Side-chain changes in a minibinder against a Thermoactinomycetaceae protein

The target is a restriction endonuclease type II-like domain-containing protein from Thermoactinomycetaceae.

Target sequence: MAKFIVQFRRDRDYLIWIGMYLKQLFQTKRFPDWQRIKCSRSPIQIRLYDALKREGYRVKAEYETCGYQVDLVIKKYRLAIECDGAAFHSSPEQKKRDRKKTAVLSKHGWKVMRFKGWQINKQVEKCVERINEYTSIHRKRWWQK

Starting binder sequence: GPVDPEEAAEFERAVEEDPLEAFDDLHYYGQRARAALDRGEEPPPRDRAGAYVLSRLLSRFLRSLGIELPPEWGPVQ

Modelled complex:
């Protein structure tokens, strides 16, 4: 039952995103930013997405893997990025779900980073710096082999 | 510039195998092609092919809805 509800909501999201894509396509006569459109309902996702794109990363939004939908990924570094946009503190139940999601993603080789909305809103440059620190280490190990 | 038929065929095969992933890839390369053109530069062959295949897919989809794209739109032609 919950699986069907989740799948139905994803199909609805794709319809909304396609509608936005077509509107932008006809208004601008240029290929819209499909990944940014998928961030469109989350200002903190847009803010981090834009900052990472300016830094030169290829970012995918609302990425489906391991049975989860991840807010942002940088596939080159197998980096999964979660933006916590909740207006209130996470409940114990949400923290448990977050730990399970992290454990499953990690088991499949993803590095998981979580950023709170206030960090993204007030300190997006520090969020990017933390990501750069990770990707710098990962890149160095690649080259040293 | 001319579209490399091997790169275009590779994208067309990717669309058949995994449409959602291919759609993401087409936008990545197509956006890069547009960025190069905006700088007055020649896009790499793969970027041009991505833009071409994306334009073809969108044209076919929109025509199935009765919508025609302007003929000067993008590097499709």
């Amino acid at each position: 039952m919950a699986k069907f509800i989740v799948q139905f909501r994803r199909d609805r999201d794709y319809l909304i995103w396609i509608g936005m894509y077509l509107k932008q396509l006809f208004q601008t006569k240029r290929f819209p930013d499909w990944q940014r459109i998928k961030c469109s309902r989350s200002p903190i996702q847009i803010r981090l997405y834009d900052a990472l794109k300016r830094e030169g990363y290829r970012v995918k939004a609302e990425y489906e893997t391991c049975g989860y939908q991840v807010d942002l990924v940088i596939k080159k570094y197998r980096l999964a990025i979660e933006c916590d946009g909740a207006a209130f503190h996470s409940s114990p139940e949400q923290k448990k779900r977050d730990r399970k999601k992290t454990a499953v993603l990690s088991k499949h080789g993803w590095k998981v980073m979580r950023f709170k909305g206030w960090q993204i809103n007030k300190q997006v440059e520090k969020c990017v710096e933390r990501i750069n620190e990770y990707t710098s280490i990962h890149r160095k190990r690649w080259w040293q082999k | 510039g001319p579209v490399d038929p091997e790169e275009a065929a590779e994208f067309e095969r990717a669309v058949e195998e995994d449409p959602l992933e291919a759609f993401d890839d087409l936008h990545y390369y197509g956006q890069r092609a547009r960025a190069a053109l905006d700088r007055g530069e020649e896009p790499p062959p793969r970027d041009r092919a991505g833009a071409y295949v994306l334009s073809r897919l969108l044209s076919r989809f929109l025509r199935s809805l009765g919508i025609e794209l302007p003929p000067e739109w993008g590097p499709v032609q």

All structures and binding effects described here are computed predictions, and none is an experimental finding.

Mutant 1. The Q31L variant shows improved predicted binding to the target. In helix 2 of the binder, Q31 hydrogen-bonds to the backbone of target loop residues F31 and P32. Leucine gives up those bonds and rests against target F31 and D33, while binder F23 loses touch with target Y21. A nonpolar surface beside the F31 ring appears to be worth more than the hydrogen bonds it replaces. Q31L is carried forward.

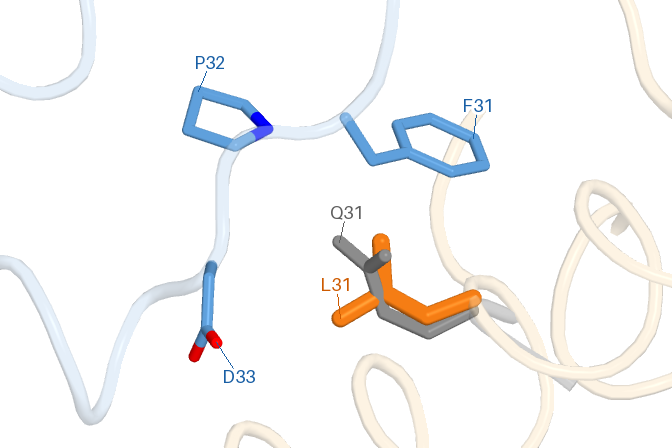
Q31L beside target F31, P32 and D33, with the old side chain in gray, the new one in orange and target residues in blue. Each close-up shows one of several predicted models, with close polar atoms joined by dashes; only those that persist from model to model count as bonds in the text.

Mutant 2. With R34Q added in helix 2, binding is predicted to improve greatly. The binder's arginine lies against target R30, bringing like charges together. Glutamine keeps that contact without the charge, touches target F31 and hydrogen-bonds to its backbone. Binder F23 also regains target Y21, and binder A51 meets target F31. Relief of repulsion and a closer fit to the loop probably both contribute. The binder with Q31L and R34Q becomes the best design so far.

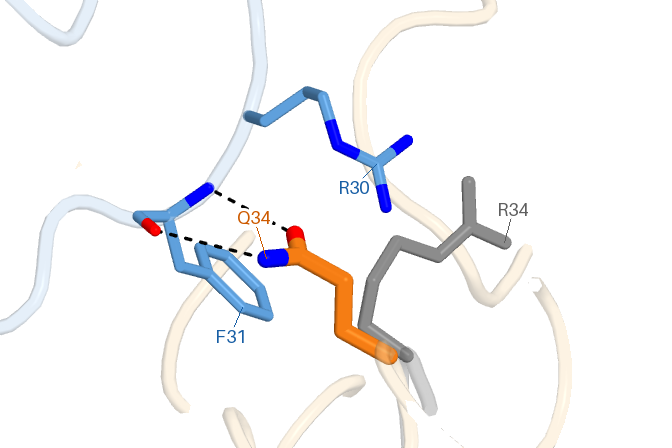
R34Q with target R30 and F31.

Mutant 3. Modeling suggests that, upon D24A, the binder retains about the same affinity. D24, in helix 2, forms a hydrogen bond with target Q35 and a salt bridge with target K60, whereas alanine hardly reaches either. The neighboring binder residue D25 now pairs with K60, which may make up for the loss. The change is not kept.

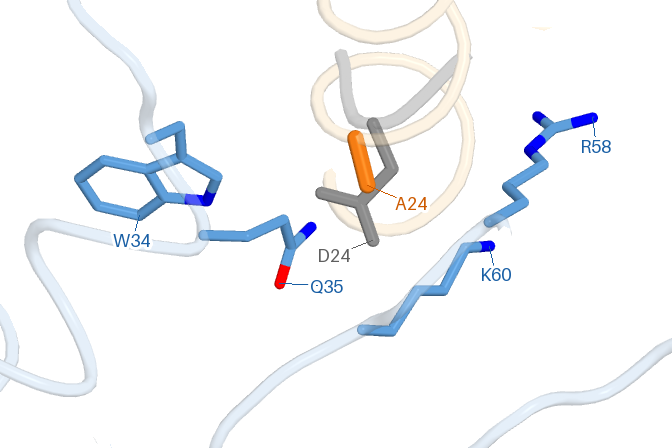
D24A with target W34, Q35, R58 and K60.

Mutant 4. For F23D, the model reports impaired binding. From helix 2, F23 lies against the aromatic side chains of target Y21 and W34, but aspartate finds no lasting partner. A short, charged group is presumably a poor substitute for a ring on this surface, since it covers little and is costly to remove from water. F23 stays.

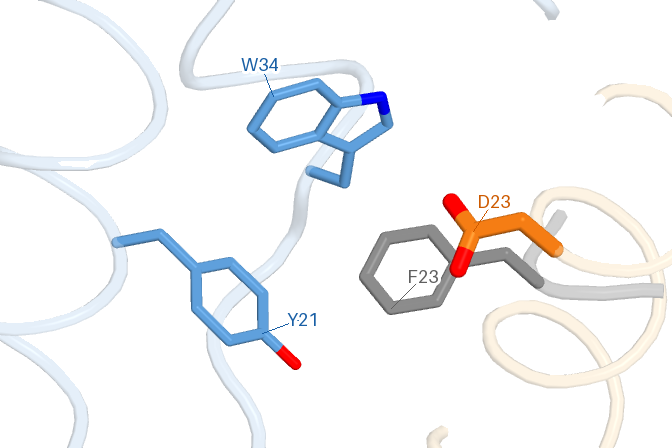
F23D with target Y21 and W34.

Mutant 5. The L58R variant shows reduced binding in the model. L58 extends from helix 3 to target Y21 and F31. Arginine leaves both rings for target L25, and binder W73 gains a contact with target K29. The likely cost is the lost aromatic packing, together with a charge placed among nonpolar residues. Leucine is retained.

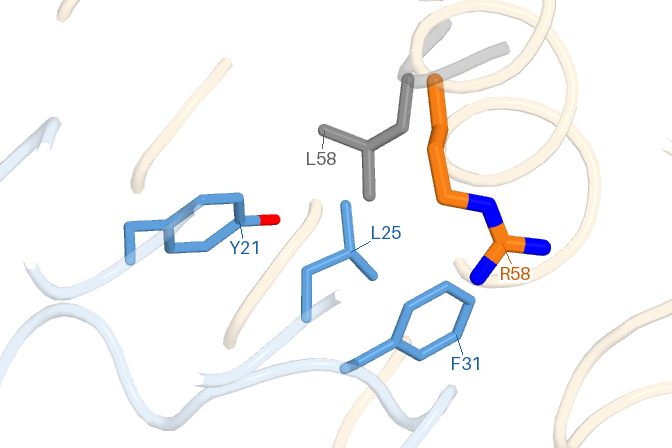
L58R with target Y21, L25 and F31.

Mutant 6. For the A51N variant, predicted binding deteriorates sharply. A51, in helix 3, touches target F31, while asparagine makes no stable contact and the binder shifts on the target. Binder D24 gains bonds to target R58, and binder H27 to the backbone of target P32. However, binder F23 parts from target Y21 and W34, and H27 also leaves W34. The larger polar group seems not to fit the original arrangement, and the change is dropped.

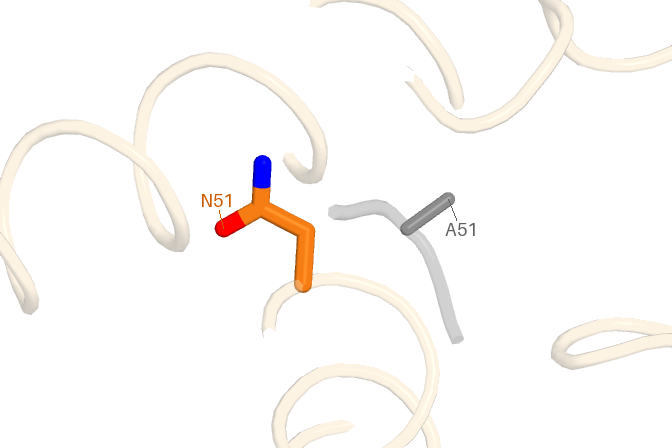
A51N, with the old binder laid onto the new pose and no target residue near enough to be drawn.

Mutant 7. Modeling suggests that, upon L54A, the binder loses affinity. Both leucine and alanine at this helix 3 position touch target F31, but in the mutant binder L58 loses target Y21. New contacts from binder P70 to target F26, and from binder W73 to target K29 and R30, do not compensate. Alanine may leave the space beside the target's rings underfilled. L54 stays.

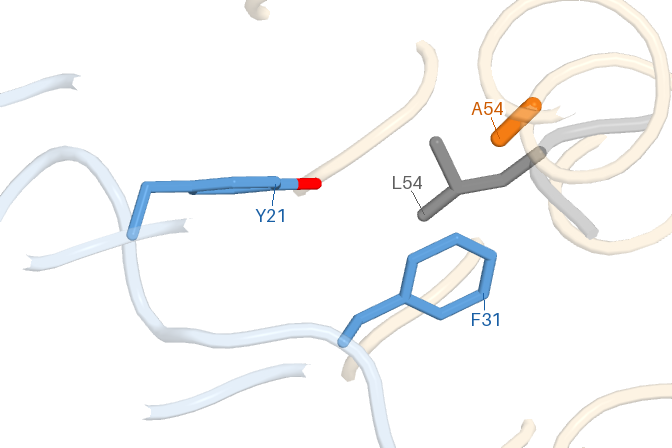
L54A with target Y21 and F31.

Mutant 8. The computed result for A51V is impaired binding. Valine touches target F31 as alanine does, and binder D24 trades its salt bridge with target K60 for one with target K38. These contacts do not clearly explain the loss. Taken with A51N, the result suggests that position 51 has little room even for a nonpolar addition, and alanine is kept.

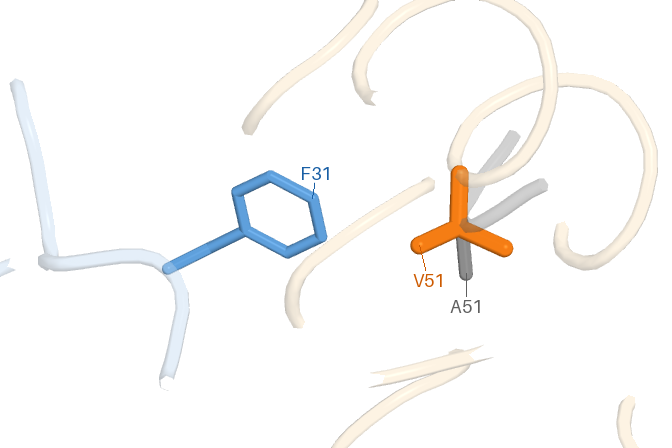
A51V with target F31.

Mutant 9. The L54F variant shows greatly reduced predicted binding. Phenylalanine still meets target F31, but binder F23 loses target Y21 and W34, and binder L58 loses Y21. Polar links form from binder D24 to target R58 and from binder H27 to the backbone of target P32. The bulky ring may pry the neighboring hydrophobic contacts apart. Since alanine also fares worse, this site appears to favor leucine's size and shape, and L54 remains.

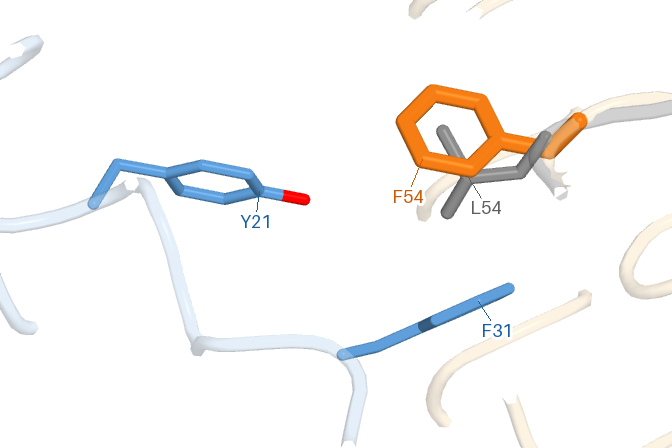
L54F with target Y21 and F31.

Mutant 10. For the variant combining D25Q and L54K, binding is expected to deteriorate severely. In helix 2, glutamine gives up the salt bridge from D25 to target R58 and finds no steady replacement. Lysine at 54 still touches target F31, but brings a charge to a nonpolar site. Binder E21 loses its salt bridge with target K60, and binder H27 leaves target Y21 for target D33 and Q35. The separate costs of the changes are unknown, and neither is kept.

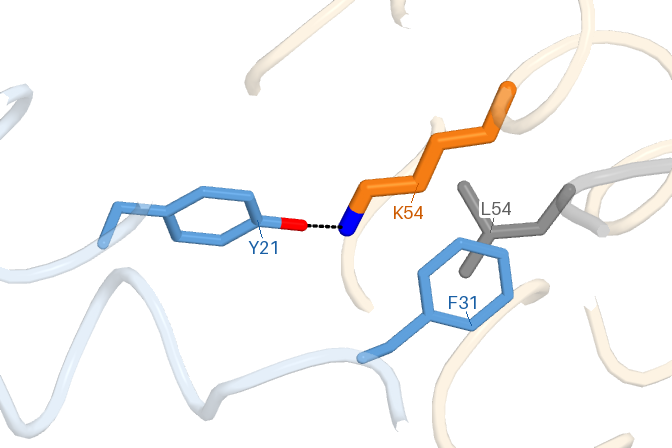
L54K with target Y21 and F31.

Mutant 11. Modeling suggests that the binder's affinity is little altered by D24N. Asparagine preserves the hydrogen bond to target Q35 and the packing against target K60, but cannot form the salt bridge. As with D24A, binder D25 takes up K60, so the charge at position 24 seems dispensable while another acid is close by. The best design so far is unchanged.

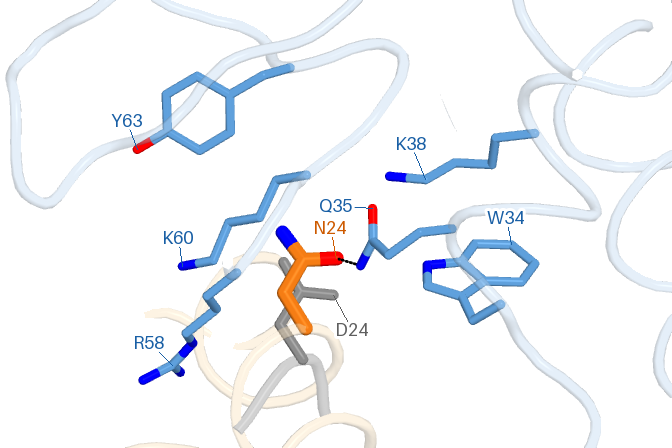
D24N with target W34, Q35, K38, R58, K60 and Y63.

Mutant 12. For Y28D, the model gives essentially unaltered binding. Y28, in helix 2, rests against target R58, and aspartate keeps that contact while adding a salt bridge to target K60. Binder D24 gains bonds to target K38 and K60, and binder P19 touches target F4. Meanwhile, binder E21 and D25 lose their bridges to target K60 and R58, respectively. The added acid appears to redistribute ion pairs without net benefit, and it is not adopted.

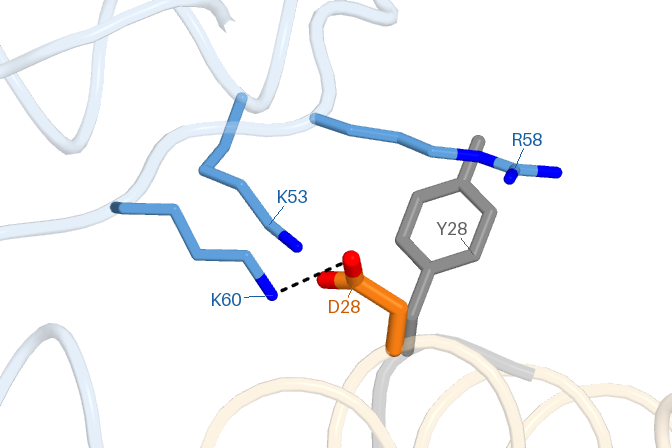
Y28D with target K53, R58 and K60.

Mutant 13. The variant with H27N and W73L shows improved predicted binding. In helix 2, asparagine keeps histidine's hydrogen bond to target Y21 and its contact with target W34. It no longer packs against Y21, but adds hydrogen bonds to the target backbone at P32 and W34. In the loop after helix 3, W73 touches target L25 and F31, and leucine reaches target K29 and R30 as well. Binder D24, P70 and E72 gain target R58, F26 and K29, respectively, while binder A51 and P75 lose target F31. Either the new backbone bonds or the broader loop packing could account for the gain. Both changes join Q31L and R34Q in the best design so far.

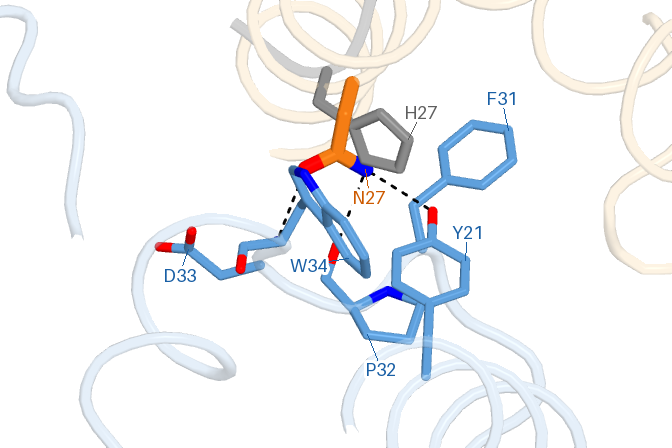
H27N with target Y21, F31, P32, D33 and W34.

Mutant 14. With L54F and L73Y together, modeled binding deteriorates. Phenylalanine at 54 touches target Y21 in addition to F31. Tyrosine at 73 keeps target L25 and K29 and hydrogen-bonds to the L25 backbone, but gives up target R30 and F31. Binder P70 also leaves target F26 and K29. The earlier L54F result makes that change a suspect, though looser loop packing may contribute. Neither is carried forward.

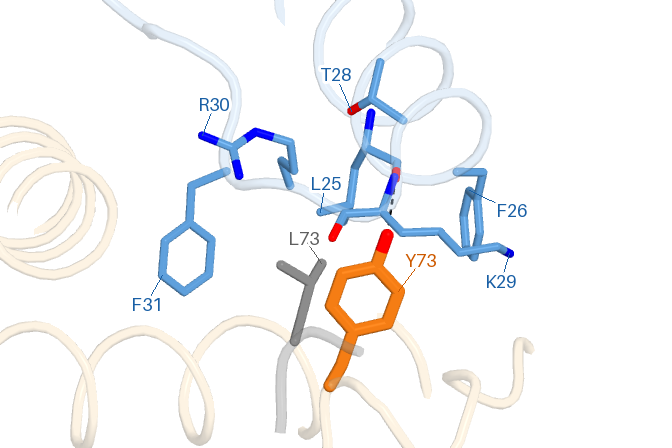
L73Y with target L25, F26, T28, K29, R30 and F31.

Mutant 15. Modeling suggests that, upon L58Y, the binder loses affinity. Tyrosine keeps leucine's contacts with target Y21 and F31, adds target L25 and hydrogen-bonds to Y21. Binder A51 and F61 gain target F31 and L22, respectively, yet binder P70 loses target F26 and binder L73 loses target F31. The larger side chain may gain its local contacts at the expense of the binder's loop. L58 stays.

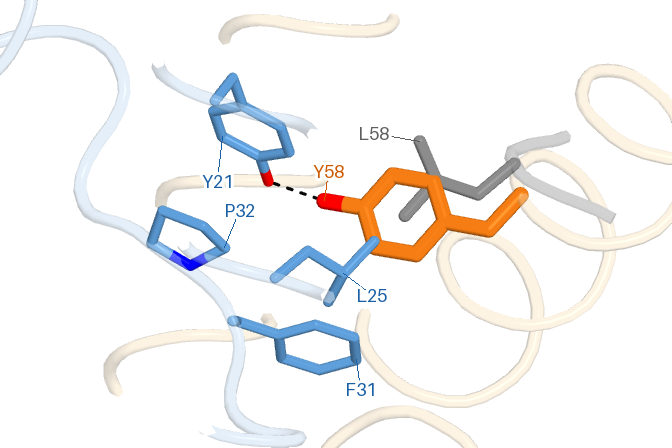
L58Y with target Y21, L25, F31 and P32.

Mutant 16. The computed result for E68K is practically unaltered binding. In the loop after helix 3, glutamate and lysine alike only graze target F26, and binder L58 gains a contact with target L25. Reversing the charge probably matters little because this position has no charged partner on the target. The change is not kept.

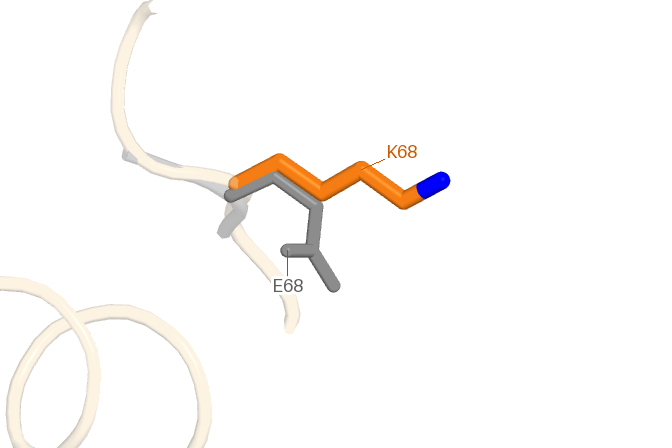
E68K, with no target residue near enough to be drawn.

Mutant 17. The D38E variant shows about the same predicted binding. Either acid reaches from helix 2 to form a salt bridge with target R30, whose long, flexible side chain can presumably accommodate the extra methylene group. D38 remains.

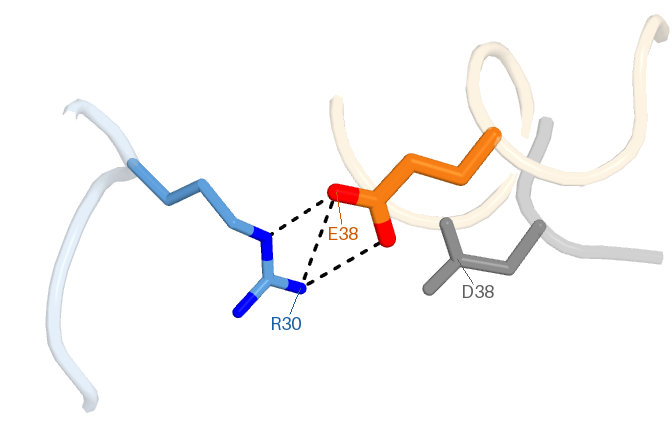
D38E with target R30.

Mutant 18. For the variant with Q34L and L73Q, binding is predicted to deteriorate. Leucine at 34 still lies against target R30 and F31, but cannot make glutamine's hydrogen bond to the F31 backbone. Glutamine at 73 holds none of leucine's contacts with target L25, K29, R30 and F31. Binder P70 loses target F26 and K29, and binder E72 also loses K29. Both the missing bond and the loosened loop are plausible causes, and neither change is kept.

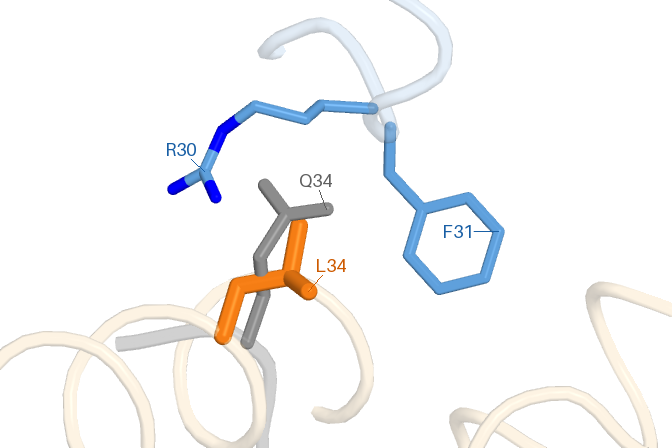
Q34L with target R30 and F31.

The best design overall is mutant 13, which carries H27N, Q31L, R34Q and W73L. Its predicted binding is far better than that of the starting binder, and its interface is modeled with confidence.

Final binder sequence: GPVDPEEAAEFERAVEEDPLEAFDDLNYYGLRAQAALDRGEEPPPRDRAGAYVLSRLLSRFLRSLGIELPPELGPVQ

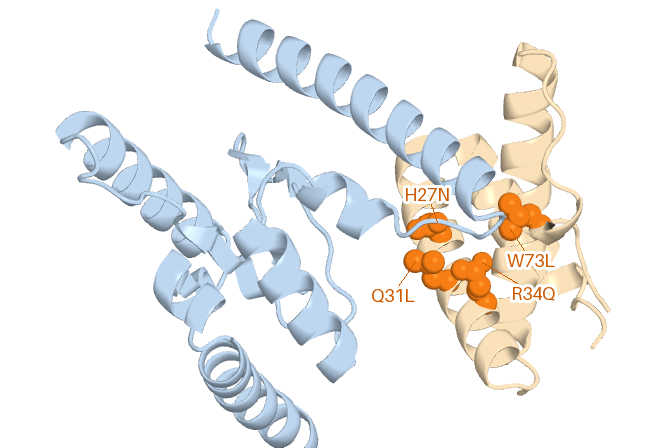
The final complex, with the target in pale blue, the binder in pale orange and the side chains that differ from the start as orange spheres.

The predictions favor a binder that covers target Y21, L25, F31 and W34 with closely fitted nonpolar side chains. On the binder, this means phenylalanine at 23, leucine at 31, 54 and 58, and a small alanine at 51. Beside target R30, they favor a neutral glutamine at binder position 34 that can bond to the target's loop backbone. Asparagine at 27, which also bonds to the target backbone, and leucine at 73 are supported as a pair. Binder L20, L62, I67 and P70 extend the packing to target Y14, L22 and F26, although their preferences are untested.

Acids on helix 2 face target R30, R58 and K60, and here the predictions allow more freedom: either acid serves at binder position 38, and positions 24 and 28 tolerate the replacements tried. They disfavor a positive charge at binder position 34, the charged replacements tried at 23 and 58, added bulk at 51, 54 or 58, and too small a residue at 54. Extra polar contacts generally fail to rescue predicted binding when a change disrupts the packing around the target's aromatic rings.